The site considered here on CtsR, a transcriptional regulator from Streptococcus sp. DD12, poses a mixed chemical problem. Its helices and loops set hydrocarbon side chains among acidic and polar ones, so a binder must cover nonpolar surface while compensating any polar groups it takes out of water. All structures and outcomes described are computational predictions, untested by experiment.

Target sequence: MKNTSDSIEAYIKQLIAQTGFAEIQRSRLADDFSVVPSQINYVLKTRFNANQGYLVESKRGGGGYIRIVRVEYSDQHQLVQEVLESIGQQISQTVFMDIIQLLYERQVLTQREGTILLAATTDDILGENAASLRANMLREILQRIDRKG

Starting minibinder, 66 residues: QPENEAMRKFLIKVFREELKKNGYPNVSEKELREIWSEAVEYSEEHPDESVLSAALRMFKERRAAQ

The predicted pose of the binder on its target:
Amino acid sequence: MKNTSDSIEAYIKQLIAQTGFAEIQRSRLADDFSVVPSQINYVLKTRFNANQGYLVESKRGGGGYIRIVRVEYSDQHQLVQEVLESIGQQISQTVFMDIIQLLYERQVLTQREGTILLAATTDDILGENAASLRANMLREILQRIDRKG
Amino acid sequence: QPENEAMRKFLIKVFREELKKNGYPNVSEKELREIWSEAVEYSEEHPDESVLSAALRMFKERRAAQ
Repeated sequence: MKNTSDSIEAYIKQLIAQTGFAEIQRSRLADDFSVVPSQINYVLKTRFNANQGYLVESKRGGGGYIRIVRVEYSDQHQLVQEVLESIGQQISQTVFMDIIQLLYERQVLTQREGTILLAATTDDILGENAASLRANMLREILQRIDRKG
Repeated sequence: QPENEAMRKFLIKVFREELKKNGYPNVSEKELREIWSEAVEYSEEHPDESVLSAALRMFKERRAAQ
């Protein structure tokens, strides 16, 4: 049997595996494992940090609730590289919409970022060279935001 | 203008994955490419709908007619 920190980590990982995230009250977690709240904070800091592929958010005023999400940076990087390799010299407006939606679904872009990009890159906005401009813009943007590690 | 072949292959792969999520895991590559081509033609006249959205709708319409 591993130590109590290992048990807490395993429990949180099980919740993430079931639903894609864990949303847990710190006090309840501490009570369930018979530990002080600082032990929970220690496990979060050491076992669920960004270097290990997790995002931890605290809800202000929510009774000590935390939300833990698995971030699959290698999957995000792989997607960005596949898109970059597939971009030719031109991208139609409707194909661009598919790419932006996919990047949003895979958490490369937020919803707001995707909305801004779609609004700024229509044929009506970009004019005669729109398809080539979309391709160049997307390539540059993805190269800048790609998380290589 | 038609997308290049690398982008077409990539997006058809995305289309296949979306169909798997919707309960259709065994759709042939030939059928995927046929529907994708129809969706591309449709999108040339309907710039407000993405190609994948049109392709998914057209696939479901074909299955409903079965």

At the outset, the binder's first helix lies against target V83, I87, V95, I99 and L102, while the loop leading into its third helix meets target Q93, M97 and D98. Throughout, residues numbered above 66 belong to the target and the rest to the binder.

## Mutant 1

Provided F10L/E18R is present, the binder's hold is predicted to tighten. In helix 1, L10 keeps the phenylalanine's contacts with target E82 and V83 but gives up L79 and L102. R18 turns a like-charge encounter with target E105 into a salt bridge, which may outweigh the lost packing, although the two effects cannot be separated. This mutant becomes the current lead.

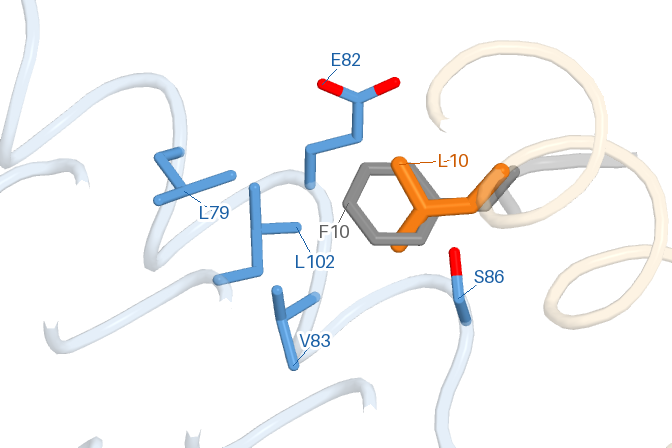
F10L beside target E82, V83 and L102, with the old side chain gray, the new one orange and target residues blue. These views use one predicted model apiece and draw its polar contacts as dashes; a bond that most other predictions lack is treated as absent in the text.

## Mutant 2

The P47K/L52V mutant is predicted to bind better. Loop residue K47 retains the backbone hydrogen bond to target Q93 and adds packing and a salt bridge with D123. In helix 3, V52 preserves the backbone bond to D98 and now packs against it, as does S50. Both substitutions join the current lead.

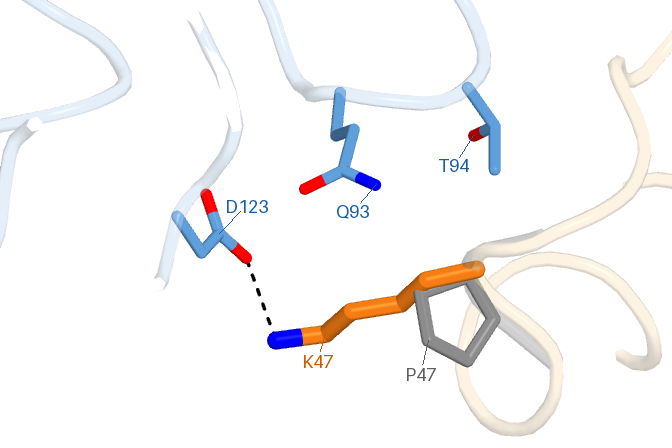
P47K with target Q93, T94 and D123.

## Mutant 3

The computed affinity of D48Y/S50H comes out far behind the current lead's. Loop position 48 remains peripheral, but H50 keeps only the M97 contact, losing serine's packing and hydrogen bond with target D98. K47 also stops packing against D123. The imidazole may be too bulky to replace a hydroxyl here.

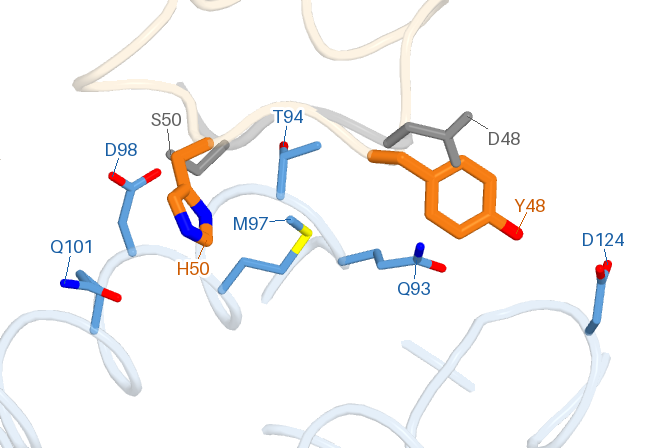
S50H and D48Y near target Q93, M97, D98 and D124.

## Mutant 4

When it comes to R18K/S50E, predicted binding gets much worse. No reliable arrangement of the complex emerges, so any explanation is tentative. Lysine could in principle maintain the E105 salt bridge, whereas glutamate would put negative charge where serine donates a hydrogen bond to target D98.

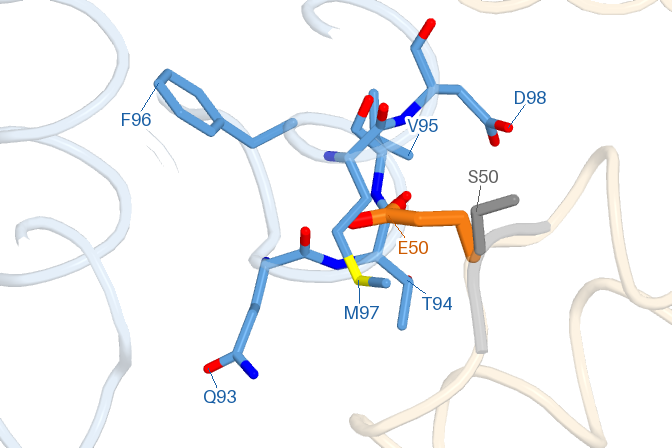
S50E superimposed on the earlier design's pose, near target M97 and D98.

## Mutant 5

Under K13H/V52N, modelled affinity moves sharply downward. Histidine, shorter than lysine and mostly uncharged, loses the salt bridge to target E82. N52 keeps the backbone bond to D98 but lacks valine's packing. Either loss could contribute.

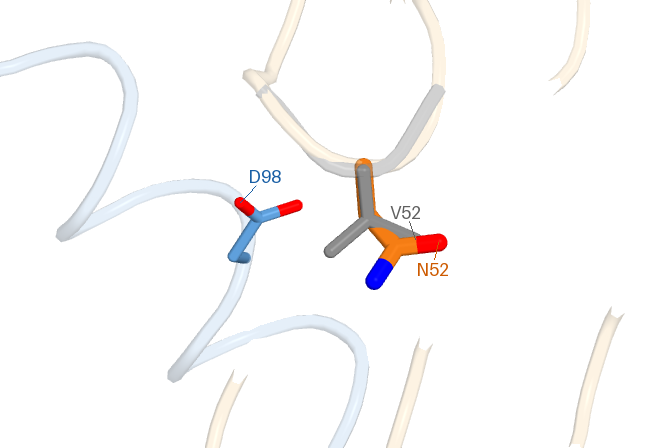
V52N beside target D98.

## Mutant 6

With Q1S/F59V, the modelled complex seems about as tightly bound. Neither the terminal residue nor position 59 in helix 3 has a persistent target contact before or after, which probably explains the tolerance. The current lead is retained.

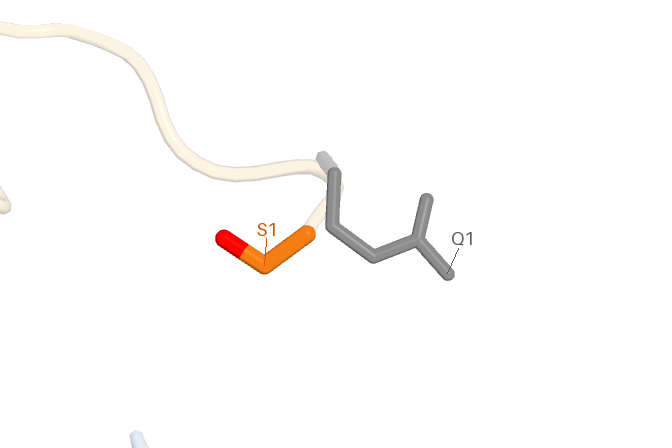
Q1S, with no target residue near enough to draw.

## Mutant 7

With S43Y/V51T present, the binder's hold is expected to loosen greatly. Y43 in helix 2 extends its packing from target T94 to S92. T51 keeps the backbone bond to D98 but trades packing on T94 for a hydrogen bond, and K47 loses its D123 packing. The new polar contact may not repay the cost of dehydrating a hydroxyl.

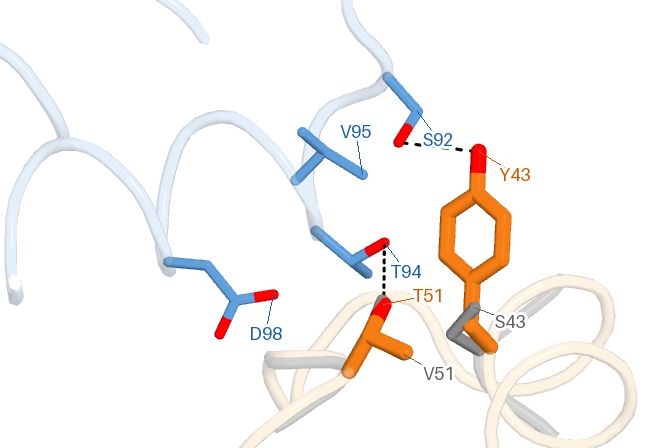
V51T and S43Y with target S92, T94 and D98.

## Mutant 8

The A6T/L11R mutant is predicted to bind far worse. T6 rests on target S86 as alanine does, and R11 keeps the V95 contact while adding a salt bridge to D98. However, binder E3 loses its hydrogen bonds to S92 and its packing against V95. A charge beside nonpolar surface may cost more than the bridge returns.

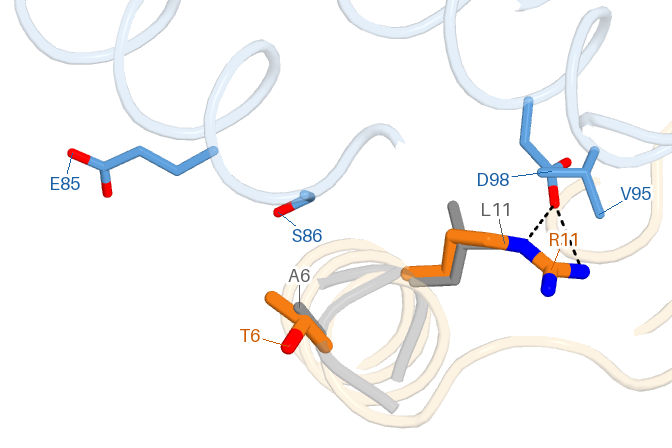
L11R and A6T near target S86, V95 and D98.

## Mutant 9

The predicted affinity of L10Y/E49K falls far behind the current lead's. Loop position 49 still only grazes the target. Y10 adds a hydrogen bond to E82 and packing against S86 and L102, yet binder N4 and A6 lose their S86 contacts and K13 its salt bridge. The larger ring may displace its neighbours.

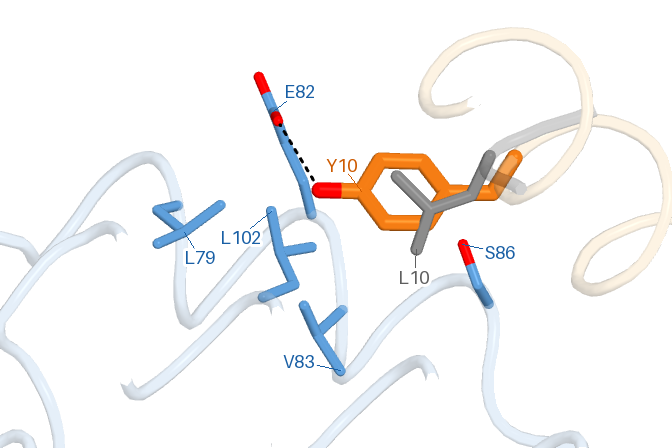
L10Y among target E82, V83, S86 and L102.

## Mutant 10

For E3S/L11I, computed binding gets worse. Serine, apparently too short, gives up glutamate's contacts with target S92 and V95 and merely brushes S86. Packing at position 11 shifts from V95 to D98, and N4 loses its bond to S86, suggesting that the N-terminal segment settles differently.

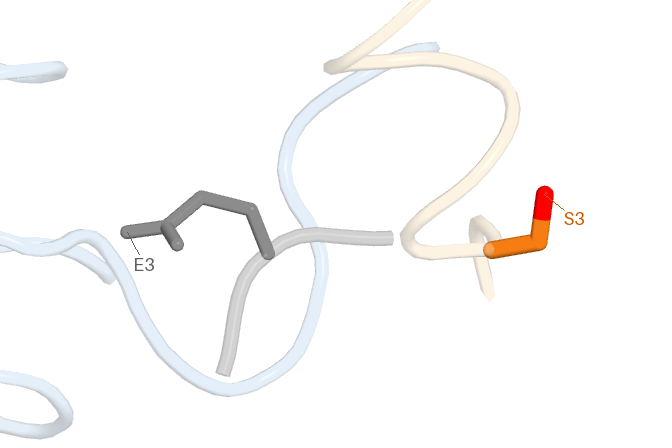
E3S, with the old binder superimposed on the new pose and no target residue near enough to draw.

## Mutant 11

Under N4S/E49D, predicted affinity hardly moves. Serine reproduces asparagine's hydrogen bond to the target S86 backbone, and D49 remains marginal, so both changes appear conservative. K47 exchanges its backbone bond to Q93 for packing. Neither substitution is carried forward.

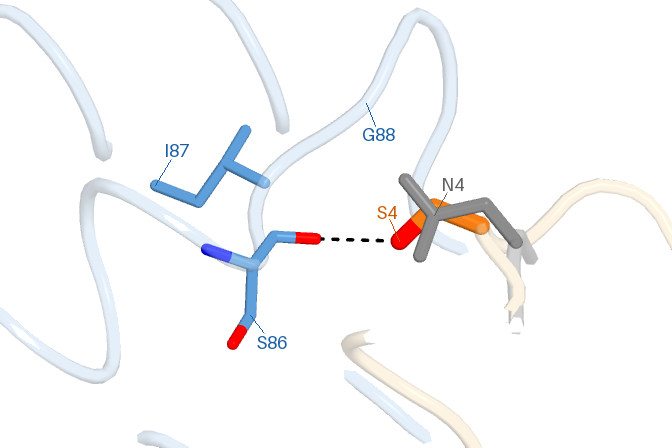
N4S beside target S86, I87 and G88.

## Mutant 12

With L10H/L11A, the modelled complex seems far more loosely bound, and the binder cannot be placed with confidence. The original leucines cover target E82, V83 and V95. A polar ring and a methyl group probably make a poor replacement for that hydrocarbon surface.

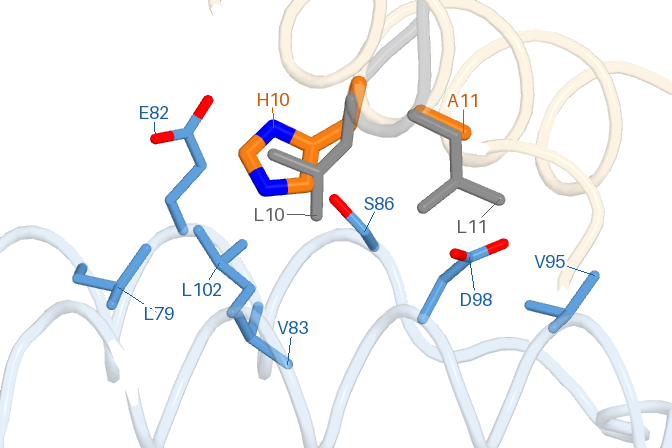
L10H and L11A superimposed on the earlier design's pose, near target E82, V83 and V95.

## Mutant 13

Once M7N/V51S is present, the predicted hold loosens markedly. Methionine spans target S86, I87, V95 and I99, whereas asparagine reaches only V95. S51 keeps the backbone bond to D98 without packing on T94, and binder E3, N4 and K47 each lose hydrogen bonding. Both smaller, polar residues probably leave the interface underfilled.

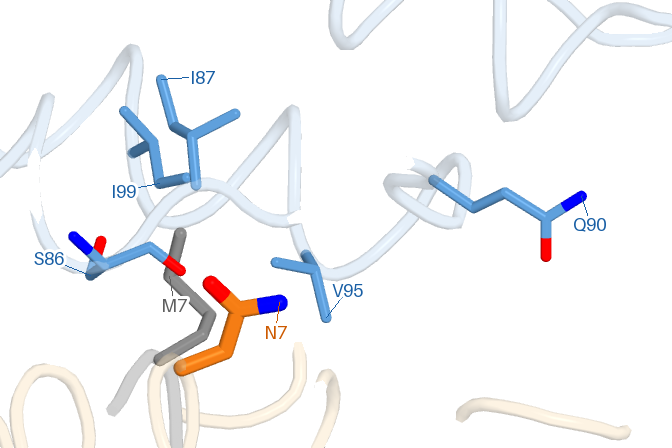
M7N with target S86, I87, V95 and I99.

## Mutant 14

The A6V/L10E mutant is expected to bind much worse, and its placement is uncertain. Glutamate would replace leucine beside acidic E82 and nonpolar V83, plausibly suiting neither, while valine might crowd target S86 where alanine fits.

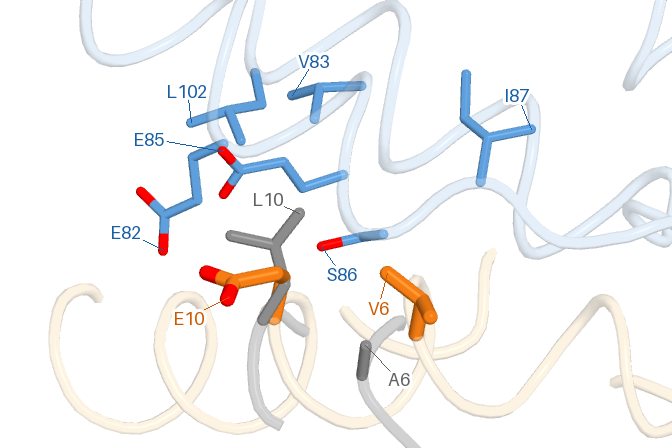
L10E and A6V superimposed on the earlier design's pose, near target E82, V83 and S86.

## Mutant 15

The computed affinity of E3K/L10K trails the current lead's by a wide margin. K3 leaves target S92 and V95 for I87 and G88. K10 forms a salt bridge with E82 but abandons V83, and M7 loses I87 and V95. The added charge pair appears not to compensate for this disruption.

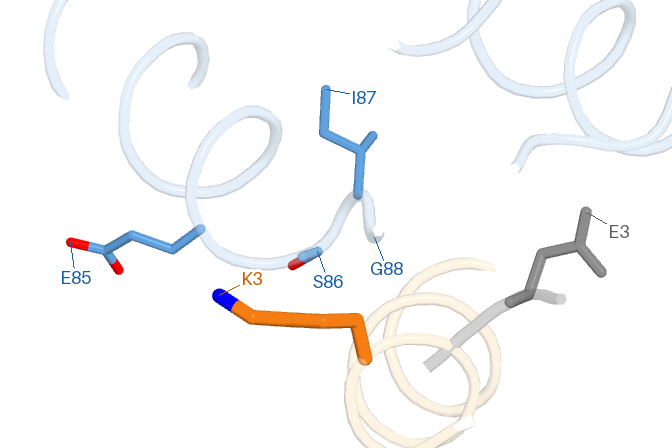
E3K near target I87 and G88, with the old binder superimposed on the new pose.

## Mutant 16

In the case of L11F/R18K, predicted binding gets far worse. K18 preserves the E105 salt bridge. F11 moves from target V95 to D98, I99 and L102, while E3 detaches from S92 and V95. The ring may therefore shift helix 1, although a cost from lysine cannot be excluded.

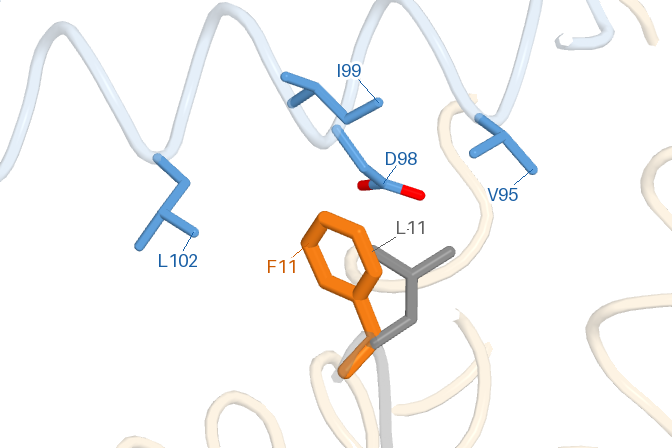
L11F among target V95, D98, I99 and L102.

## Mutant 17

Under S50I/V52P, modelled affinity drops steeply, leaving no dependable binding geometry. Isoleucine lacks serine's hydroxyl and proline lacks a backbone NH, so both substitutions would be expected to remove hydrogen bond donors from target D98.

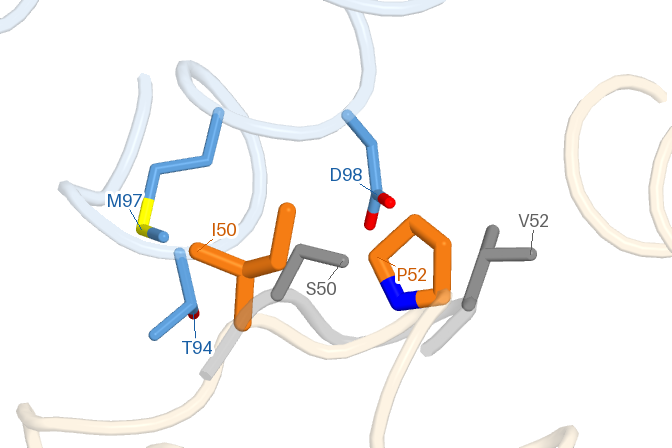
S50I and V52P superimposed on the earlier design's pose, near target T94, M97 and D98.

## Mutant 18

With R18P/V51F, the predicted complex seems much looser. Proline forfeits the E105 salt bridge and may distort helix 1. F51 retains valine's contacts and adds a backbone bond to target T94, but N4's hydrogen bond and some packing by K47 and S50 disappear, perhaps to accommodate the ring.

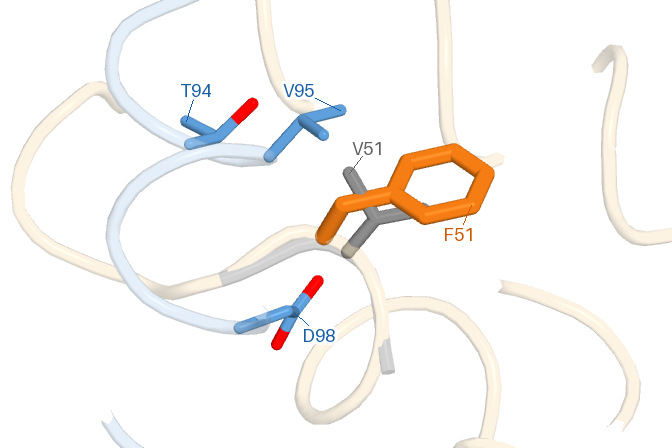
V51F beside target T94, V95 and D98.

## Mutant 19

With V14I/S50N in place, the binder's hold is predicted to weaken greatly. I14 still packs against target L102, and N50 keeps serine's contacts with M97 and D98. Only N4's bond to S86 is lost, so the contacts do not readily explain so large a decline.

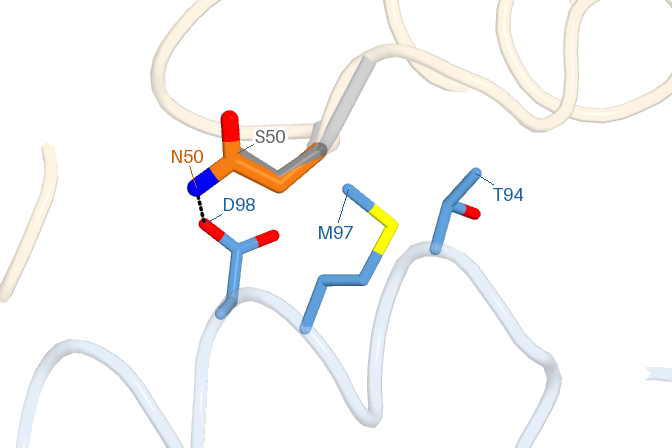
S50N beside target T94, M97 and D98.

## Requirements of the site

The best design overall is mutant 2, which carries F10L/E18R/P47K/L52V. Its interface is modelled with confidence, and it is predicted to bind better than the starting design.

Final sequence: QPENEAMRKLLIKVFRERLKKNGYPNVSEKELREIWSEAVEYSEEHKDESVVSAALRMFKERRAAQ

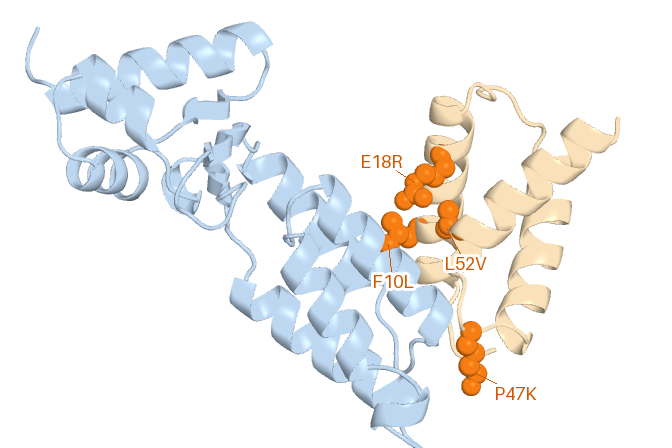
The final complex, with the target pale blue, the binder pale orange and side chains that differ from the start as orange spheres.

Because every mutant pairs two substitutions, preferences at single positions remain inferences. Along helix 1, the predictions favor a nonpolar, nonaromatic face of M7, L10, L11 and V14 over target V83, I87, V95, I99 and L102. They favor positive charge around the edges, with K13, R18 and K47 meeting target E82, E105 and D123. Near the N-terminus, they support glutamate at position 3 for target S92 and either asparagine or serine at position 4 for S86.

At the start of helix 3, the preferred arrangement is a small serine at position 50 followed by two valines, all hydrogen bonding to target D98, with V51 also packing against T94. Positions 1, 49 and 59 appear to allow some variation. The predictions disfavor charged, polar or bulky aromatic replacements in the helix 1 face, larger residues at position 50, polar or aromatic ones at 51, and proline at 18 or 52. In these models, an extra contact seldom helps when existing ones are lost with it.